# Mutating a nanobody against UPF0102 protein HZB85_03180

Our target is the bacterial UPF0102 protein HZB85_03180, or possibly one domain of it: MAIDKLAIGRMGEDAAARALKKNGYMIVAKNFRCRFGEIDIIAKDGKTLVFVEVKTRASDAFGTPGASVDARKQRRIITASSIYMNENGLDDAAVRFDVVGVDTSGGEVLRVEIIRDAFGA

Our starting nanobody and first reference, numbered sequentially along the chain, is: DVQLVESGGGLVQPGGSLRLSCAASESISKINALAWYRQGPGEQRELVAVIISGGLTEYADSVKGRFTISRDNAKNMVYLLMSNLRPEDTAVYYCNRARLGPWGQGTQVTVSS

Predicted starting complex, target first:
């Protein structure tokens, strides 16, 4: 049975949100979009505003821990976060960018890893 | 937080050019992303341009092809070169980190026919 990319993506984002909550984050928004880019999850970790990229892989091997967000993707995330903060008057917030890696197989989540402060702005 | 001070604004005729400068109080070499914003009369502040370490940039549609953001890490400067200016570019221009620290006073650009 083949699992399509949309189903895998939804499963990954749901797993990421659950893992973040379990680790003390408060989810503020999901799937923020603007014309420059998108942010998968926006959360609070204590007083820190956290912008989260979710990387979901459907494979029989665990992927590299999610250190590699390429520069073009970083640009899109950073630009979208800047707009989000401007629109919401958040010019005095402590800010961090995290990555959540989700490894899946056969419609199951095998592993979720939260990588704090994966890149800076 | 790093302090960013904008300068280089002024009065210019339509079609003219200006170069805005943003001087940082500390090294910007560790700052991944820097941005220019602007706020016109009676308008919400809007993004103009972003530049990331490695030279990737993003521009608002209204300024693409006319404005160029750049950074000089050695001089701790961010620039906005504005060409072919139009009356609708009239605004106070602000430099900031992309993740938004405190706003400075900005620099006024007035494009008047």
């Amino acid at each position: 049975m083949a699992i399509d990319k949309l189903a895998i993506g939804r499963m990954g984002e749901d797993a990421a949100a659950r893992a973040l909550k379990k680790n003390g984050y408060m989810i503020v928004a999901k799937n923020f979009r603007c014309r420059f880019g998108e942010i998968d999850i926006i959360a609070k970790d204590g007083k820190t505003l956290v912008f989260v990229e979710v990387k979901t892989r459907a494979s029989d091997a665990f992927g590299t821990p999610g250190a590699s967000v390429d520069a073009r993707k970083q640009r899109r995330i950073i630009t979208a976060s800047s707009i989000y903060m401007n629109e919401n008057g958040l010019d005095d917030a402590a800010v961090r960018f995290d990555v959540v890696g989700v490894d899946t197989s056969g419609g199951e989540v095998l592993r979720v890893e939260i990588i704090r402060d994966a890149f800076g702005a | 937080d790093v302090q960013l001070v904008e300068s280089g604004g002024g009065l210019v005729q339509p079609g003219g050019s200006l170069r805005l400068s943003c001087a940082a109080s500390e090294s910007i070499s560790k700052i991944n992303a820097l941005a220019w914003y602007r706020q016109g009369p009676g308008e919400q502040r809007e993004l103009v341009a972003v530049i990331i370490s490695g030279g990737l940039t993003e521009y608002a549609d209204s300024v693409k092809g006319r404005f160029t953001i750049s950074r000089d890490n050695a001089k701790n400067m961010v620039y906005l070169l504005m060409s072919n200016l139009r009356p609708e570019d009239t605004a106070v221009y602000y430099c900031n980190r992309a993740r938004l620290g405190p706003w400075g006073q900005g620099t006024q650009v007035t494009v008047s026919s």

Every structure and every effect on binding that we discuss is a computed prediction, not a measurement.

## N32Q and E58D

We begin with N32Q and E58D, and predicted binding is greatly reduced. In the reference, Asn32 of CDR1 hydrogen-bonds to the backbone of target Gly120 and rests against Gly120 and Ala121. Glu58 of CDR2 lies against target Phe36 and forms a salt bridge with Arg75. The mutant has no reliable pose. Both substitutions keep the functional group but change its reach, so geometry may matter, though we cannot say at which site.

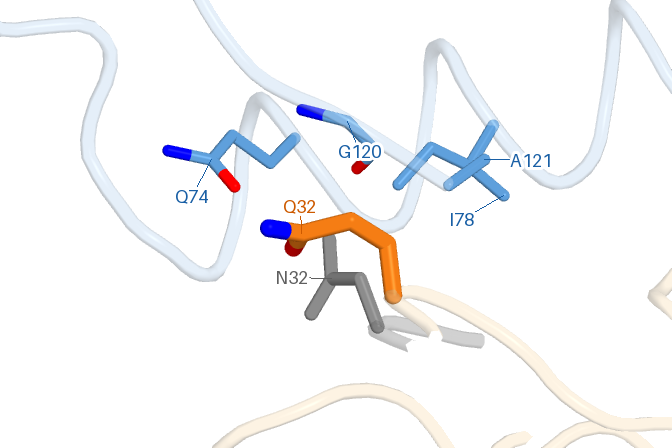
N32Q near target Ile78, Gly120 and Ala121, overlaid on the reference pose, with the old side chain gray, the new one orange and target residues blue. Throughout, dashed lines are the polar contacts of just the one model drawn; the discussion ignores those that don't recur across predictions.

## A33L and R99I

Together, A33L and R99I are predicted to weaken binding sharply. Ala33 in CDR1 makes a backbone-to-backbone hydrogen bond with target Ala121, while Arg99 in CDR3 leans on Val95, a strand residue of the target. The mutant cannot be placed with confidence. Leucine may crowd that close backbone approach, or isoleucine may lack arginine's reach.

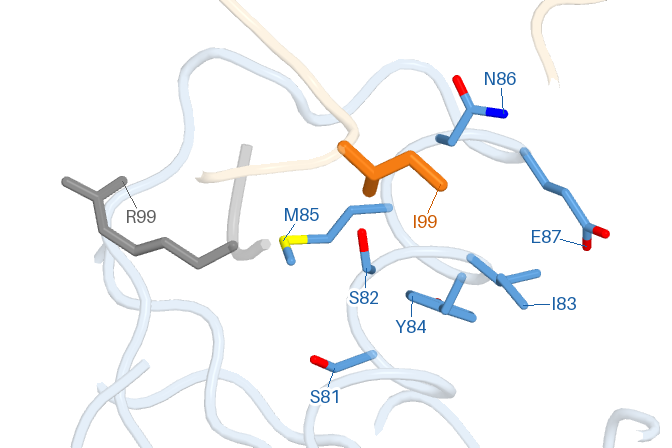
R99I overlaid on the reference pose, beside target Ser82, Met85 and Asn86.

## A33V and L100R

With A33V and L100R, predicted affinity falls steeply. Valine adds branching beside the backbone bond to target Ala121. Leu100, in CDR3, nestles against target Met85, Asn86 and Asp91. You might expect an arginine there to pair with the aspartate, but no convincing complex emerges. Perhaps a charge is poor compensation for leucine's compact hydrophobic surface.

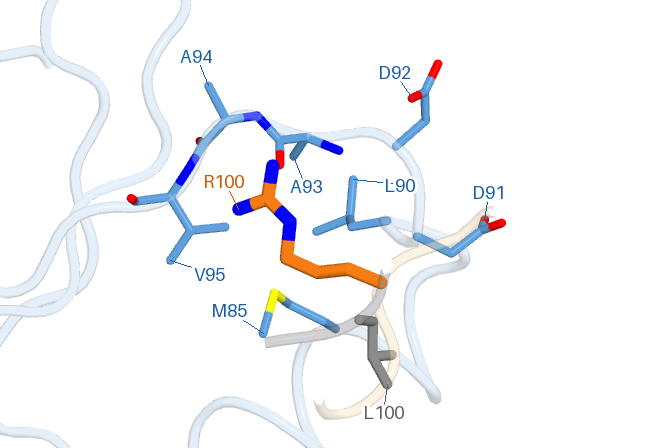
L100R overlaid on the reference pose, near target Met85, Asp91 and Asp92.

## Y59L and L100F

Next come Y59L and L100F, and the modelled interface deteriorates badly. At CDR2 position 59, tyrosine and leucine both just graze target Phe36. The clearer change is at 100: phenylalanine loses the contacts with target Met85, Asn86 and Asp91 and finds no lasting replacement. The nanobody also docks differently. This suggests that being hydrophobic is not enough here, and that shape counts too.

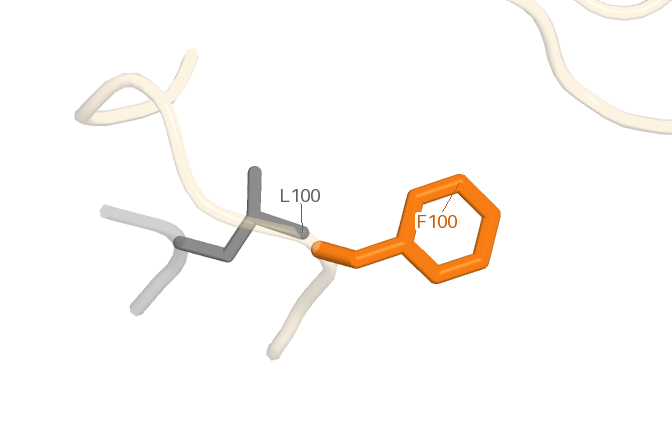
L100F with the earlier binder overlaid on the new pose, where no target residue is near enough to draw.

## I52Q and E58N

Predicted binding is much weaker with I52Q and E58N. Ile52 of CDR2 sits against Arg75 and Ile78 on a target helix, and glutamine brings a polar amide to that largely nonpolar contact. Asparagine at 58 is shorter than glutamate and has no charge to offer Arg75. Either could contribute, but the mutant's pose is too uncertain to tell us.

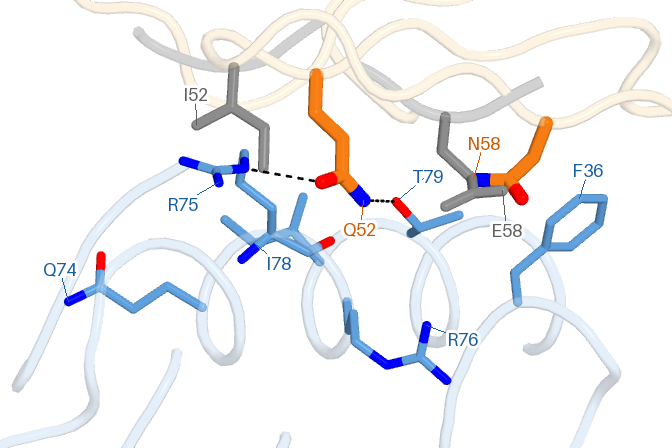
E58N and I52Q with target Phe36, Arg75 and Ile78.

## R99Y and G101A

Combining R99Y and G101A in CDR3 greatly reduces predicted binding. A rigid ring replaces the flexible arginine that meets target Val95. Gly101 only brushes target Asp91, but glycine allows backbone angles that alanine disfavors, so the loop's shape may be affected. That remains a guess, as we get no dependable pose.

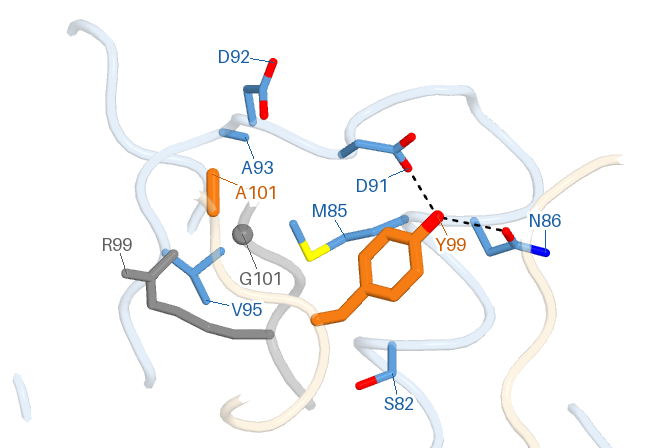
R99Y and G101A with target Met85, Asp91 and Val95.

## V50G and T57E

For V50G and T57E, both in CDR2, predicted affinity drops a long way. Val50 makes only marginal contact with target Thr79, and Thr57 hydrogen-bonds through its backbone to target Arg75. The mutant settles into no clear binding mode. These contacts explain little, since glutamate has the same backbone; possibly glycine removes support from the nanobody's own strand.

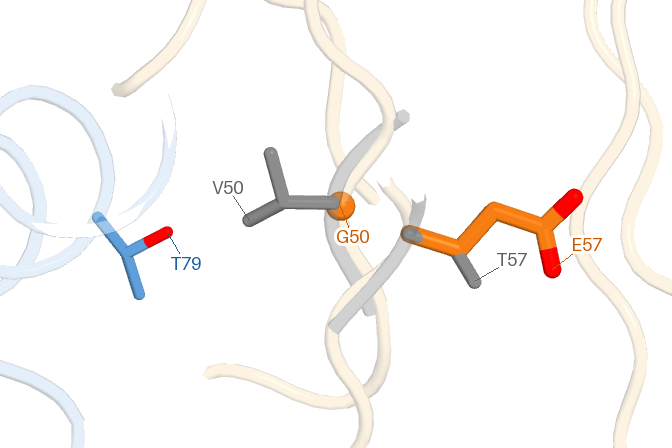
T57E and V50G overlaid on the reference pose, with target Thr79.

## E58K and R97Y

The pair E58K and R97Y is predicted to weaken binding severely. Lysine puts a positive charge where Glu58 pairs with target Arg75, so repulsion is plausible. Arg97 in CDR3 has no consistent target contact to lose, although it might help organize its loop. With no trustworthy pose for the mutant, both explanations stay open.

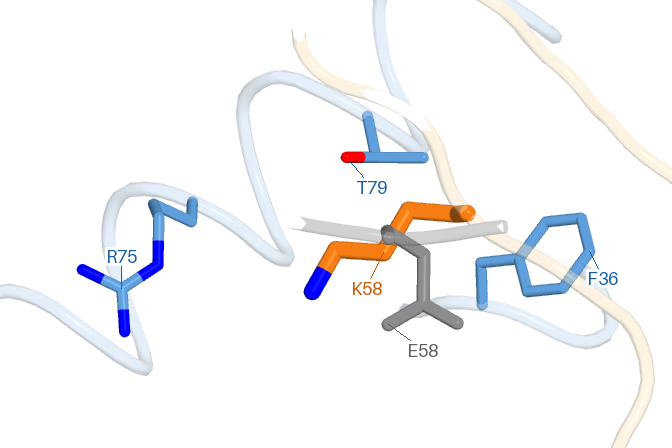
E58K with target Phe36, Arg75 and Thr79.

## A98G and R99I

Now take A98G with R99I: predicted binding is far weaker. The backbone of Ala98, in CDR3, hydrogen-bonds to target Ser82. Glycine could make the same bond, but may loosen the loop that presents it. Isoleucine again replaces the arginine beside target Val95, and again the docking is uncertain. The repetition casts suspicion on R99I, but we have not seen it alone.

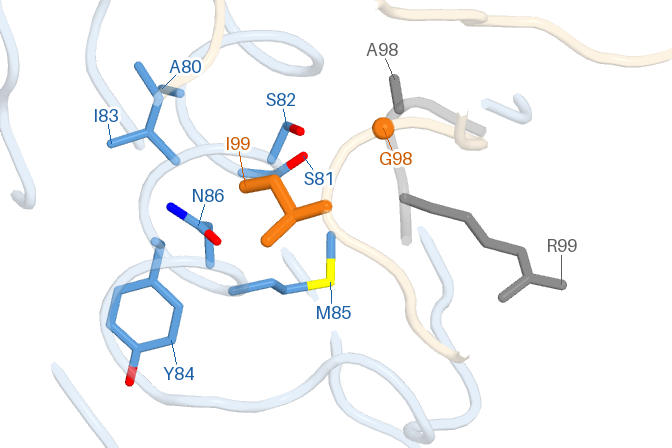
R99I and A98G overlaid on the reference pose, near target Ser82, Met85 and Asn86.

## A33F and P102Y

When we introduce A33F and P102Y, the modelled interface deteriorates sharply. Phenylalanine puts a large ring beside the backbone bond to target Ala121. Tyrosine replaces a CDR3 proline that hardly reaches target Asp91 but restrains the loop. No credible pose results. Valine, leucine and phenylalanine at 33 have each accompanied a loss, hinting that space there is tight.

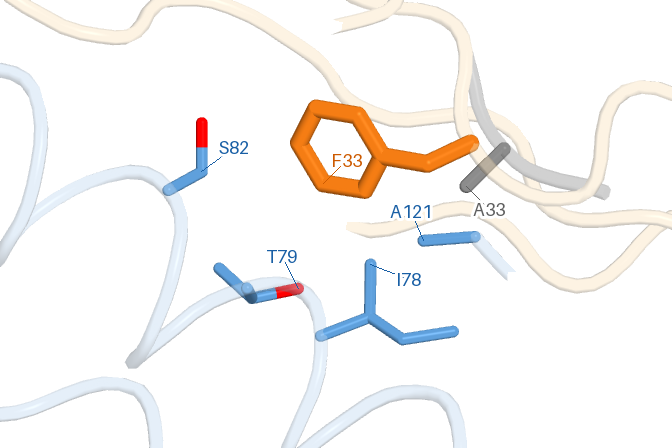
A33F overlaid on the reference pose, with target Ile78, Ser82 and Ala121.

## I52T and R99G

Predicted affinity falls heavily with I52T and R99G. Threonine keeps isoleucine's branching but offers less nonpolar surface to target Arg75 and Ile78. Glycine removes the whole side chain that meets target Val95. Lost packing at both sites is a reasonable inference, though the mutant gives us no firm pose to inspect.

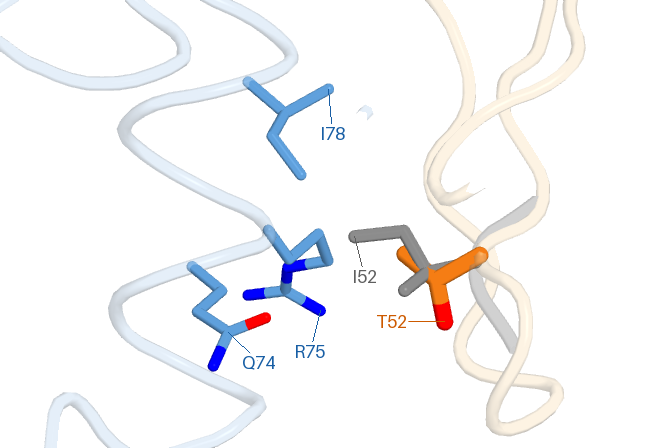
I52T overlaid on the reference pose, with target Gln74, Arg75 and Ile78.

## I52L and R99N

What about I52L with R99N? Predicted binding is strongly reduced, and the nanobody adopts another pose. Leu52 keeps target Ile78 but trades Arg75 for Ser82. Asn99 loses target Val95 and merely skims Glu87. Even the mild change from isoleucine to leucine may matter, but the shortened side chain at 99 could equally be responsible.

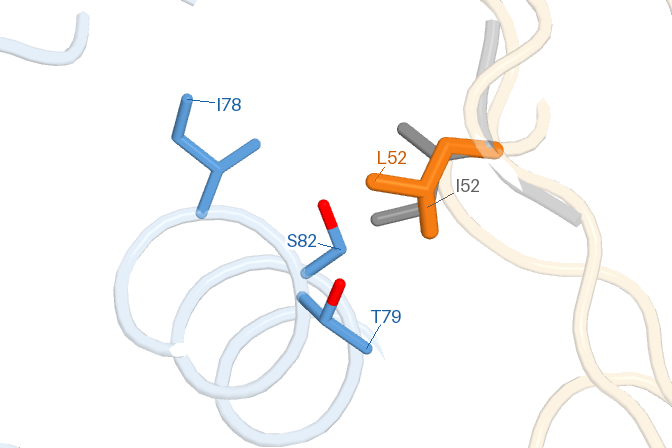
I52L with the earlier binder overlaid on the new pose, beside target Ile78, Thr79 and Ser82.

## I52F and T57F

With I52F and T57F, predicted binding is improved. Phe52 keeps the contacts with target Arg75 and Ile78, and its broad ring may cover them better. Phe57 loses threonine's backbone bond to Arg75 and has no stable target contact. Elsewhere, binder Asn32 gains a backbone-to-backbone hydrogen bond with target Ala121.

Notice that binder Leu56 also leaves target Ala71, and the salt bridge from Glu58 to Arg75 disappears. So that bridge is dispensable, at least here, and its loss may not explain the earlier results at 58. We cannot divide the credit between the phenylalanines, and both go forward in our new reference.

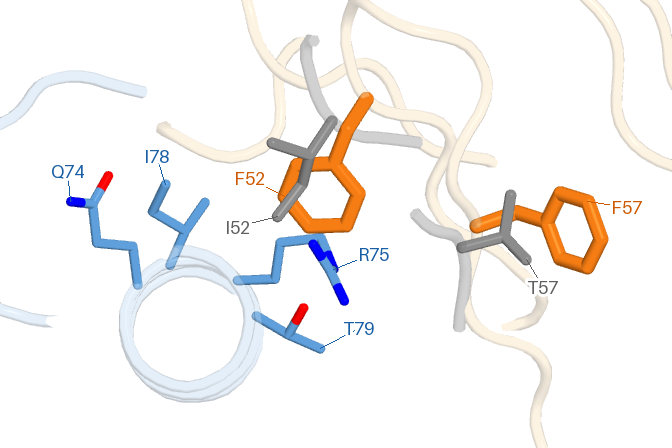
I52F and T57F with target Arg75, Ile78 and Thr79.

## L100S and P102A

On this background, L100S and P102A greatly reduce predicted binding. Ser100 still meets target Met85 and Asp91, and adds hydrogen bonding to the backbone of Leu90 and Asp91, but it loses Asn86. Ala102 only grazes target Asp91 and Asp92. Meanwhile, binder Ala33 loses its backbone bond to Ala121, and framework Trp103 comes away from Asp91. The new polar contacts apparently cannot offset losses spread across the interface.

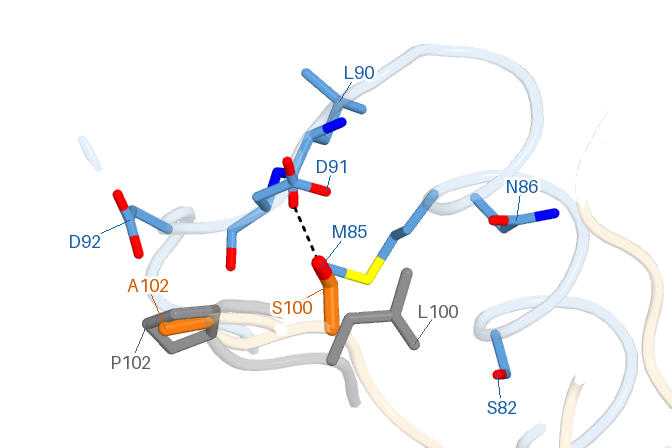
L100S and P102A with target Met85, Asn86, Leu90 and Asp91.

## Y59H and L100D

Y59H paired with L100D is predicted to weaken binding drastically. Histidine replaces a tyrosine that scarcely contacts target Phe36. Aspartate brings a negative charge to the site where leucine lies against target Met85, Asn86 and the acidic Asp91. Repulsion and lost hydrophobic packing make L100D the likelier cause, although no well-defined pose is available to check.

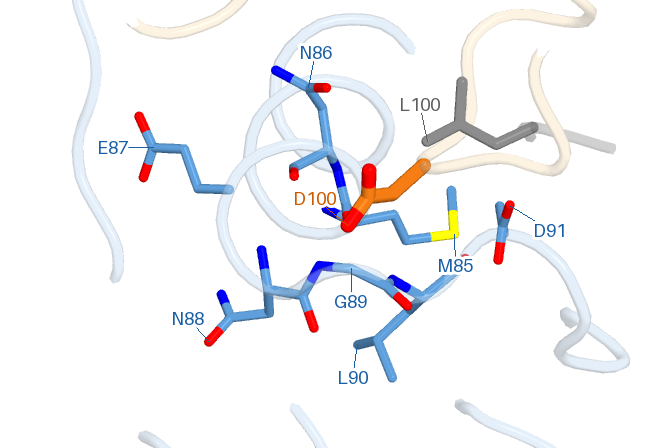
L100D overlaid on the reference pose, near target Met85, Asn86 and Asp91.

## A98L and L100Y

The modelled interface deteriorates markedly with A98L and L100Y. Leu98 now presses against target Ile78 and Ser82, but alanine's backbone bond to Ser82 is gone. Tyr100 loses target Asn86 and keeps only a faint touch on Met85 and Asp91. Framework Tyr37 also loses its bond to the Ser82 backbone. The extra bulk may be holding the nanobody off the helix.

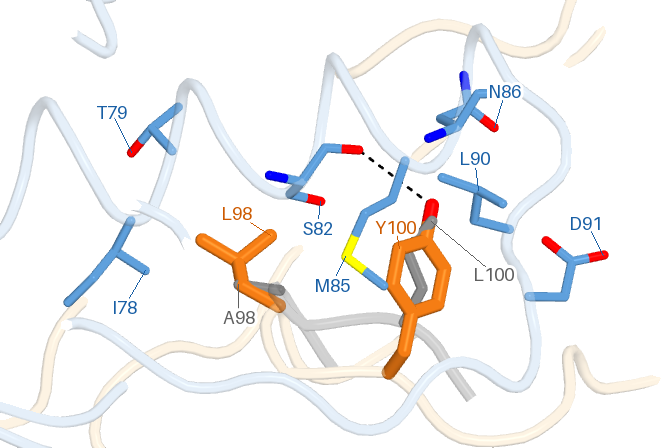
L100Y and A98L with target Ile78, Ser82, Met85 and Asp91.

## L56M and Y59H

With L56M and Y59H in CDR2, predicted affinity rises. Met56 lies against target Arg75 as leucine does, and His59 is as peripheral to target Phe36 as tyrosine is. The contacts therefore do not explain the gain, though flexible methionine might fit the arginine more closely. We also learn that His59 can be tolerated, which supports our suspicion of L100D. Both mutations join the reference.

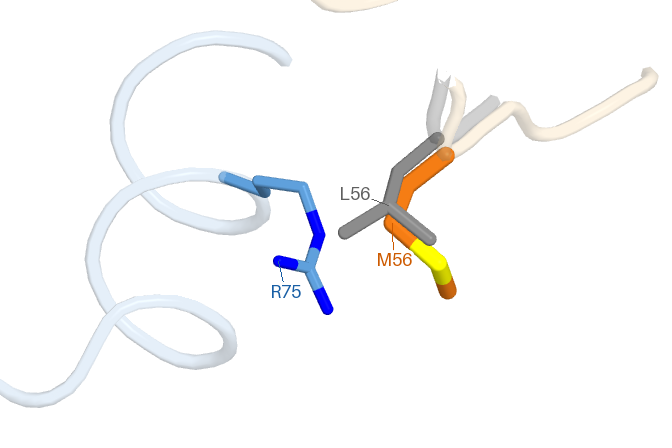
L56M beside target Arg75.

## H59Y and G101K

Here H59Y restores the tyrosine while G101K adds a charge, and predicted binding is much weaker. Position 59 still just brushes target Phe36. Gly101 lightly touches target Asp91 and Asp92, whereas lysine only grazes Asp91 and forms no salt bridge. Around it, binder Arg99 loses target Ala121, and both Leu100 and Trp103 lose Asp91. These losses cluster around 101, suggesting a disturbed loop, though the reversion may contribute.

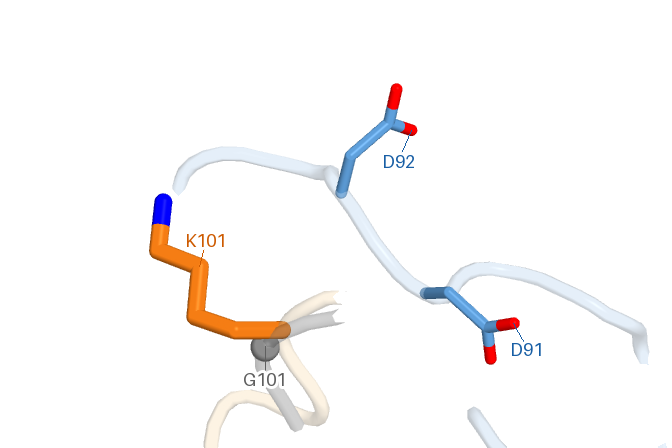
G101K with target Asp91 and Asp92.

## F52T and M56I

Under F52T and M56I, predicted affinity falls sharply. In the reference, Phe52 covers target Arg75 and Ile78, and Met56 also leans on Arg75. Both replacements are shorter and branch close to the backbone, so they may cover this helix poorly. As in the earlier mutant carrying Thr52, no reliable pose is found.

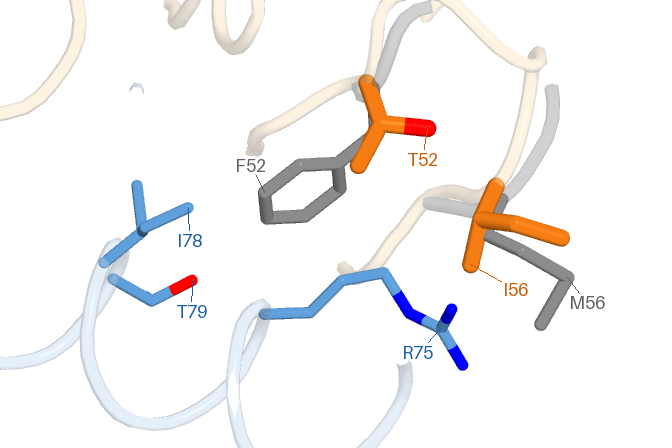
F52T and M56I overlaid on the reference pose, with target Arg75, Ile78 and Thr79.

## The design with I52F, L56M, T57F and Y59H

Our best design overall carries I52F, L56M, T57F and Y59H, all in CDR2. Its predicted binding is far stronger than that of the starting nanobody, and its interface is modelled with confidence.

Its sequence is: DVQLVESGGGLVQPGGSLRLSCAASESISKINALAWYRQGPGEQRELVAVIFSGGMFEHADSVKGRFTISRDNAKNMVYLLMSNLRPEDTAVYYCNRARLGPWGQGTQVTVSS

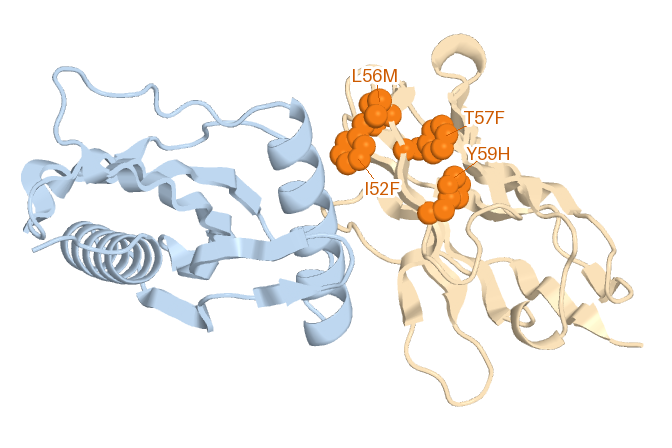
The whole final complex, with the target pale blue, the binder pale orange and side chains that differ from the start as orange spheres.

So what does this target want? Because the mutations come in pairs, our preferences for individual positions are inferences. Against the target's helical Arg75 and Ile78, the predictions favor generous nonpolar side chains: phenylalanine at binder position 52, with methionine at 56 beside the arginine. Phe57 and His59 accompany the gains without an evident contact role.

Further along that helix, the modelled interface uses hydrogen bonds from binder Tyr37 and the Ala98 backbone to target Ser82, and from binder Arg45 to target Asn86. Binder Leu47 meets target Phe36 and Ile83, Glu58 rests on Phe36, and Asp61 forms a salt bridge with target Arg35. At the target's Gly120 and Ala121, the predictions favor keeping Asn32 and a small Ala33, which bond to the backbone.

In CDR3, they favor the starting residues: a small Ala98, a long Arg99 reaching target Val95 and Ala121, and Leu100 against Met85, Asn86 and Asp91, with its backbone bonded to Asp92. Gly101 and Pro102 probably shape this loop, while binder Pro102 and Trp103 lie against target Asp92 and Asp91, respectively.

The predictions argue against added bulk at 33 or 98, polar residues at 52, and aromatic, polar or charged replacements for Leu100. Nor do they reward placing positive charges at 100 or 101 simply because the target's loop is acidic. What they favor is preserving the close backbone contacts and the shape of CDR3, while refining the packing in CDR2.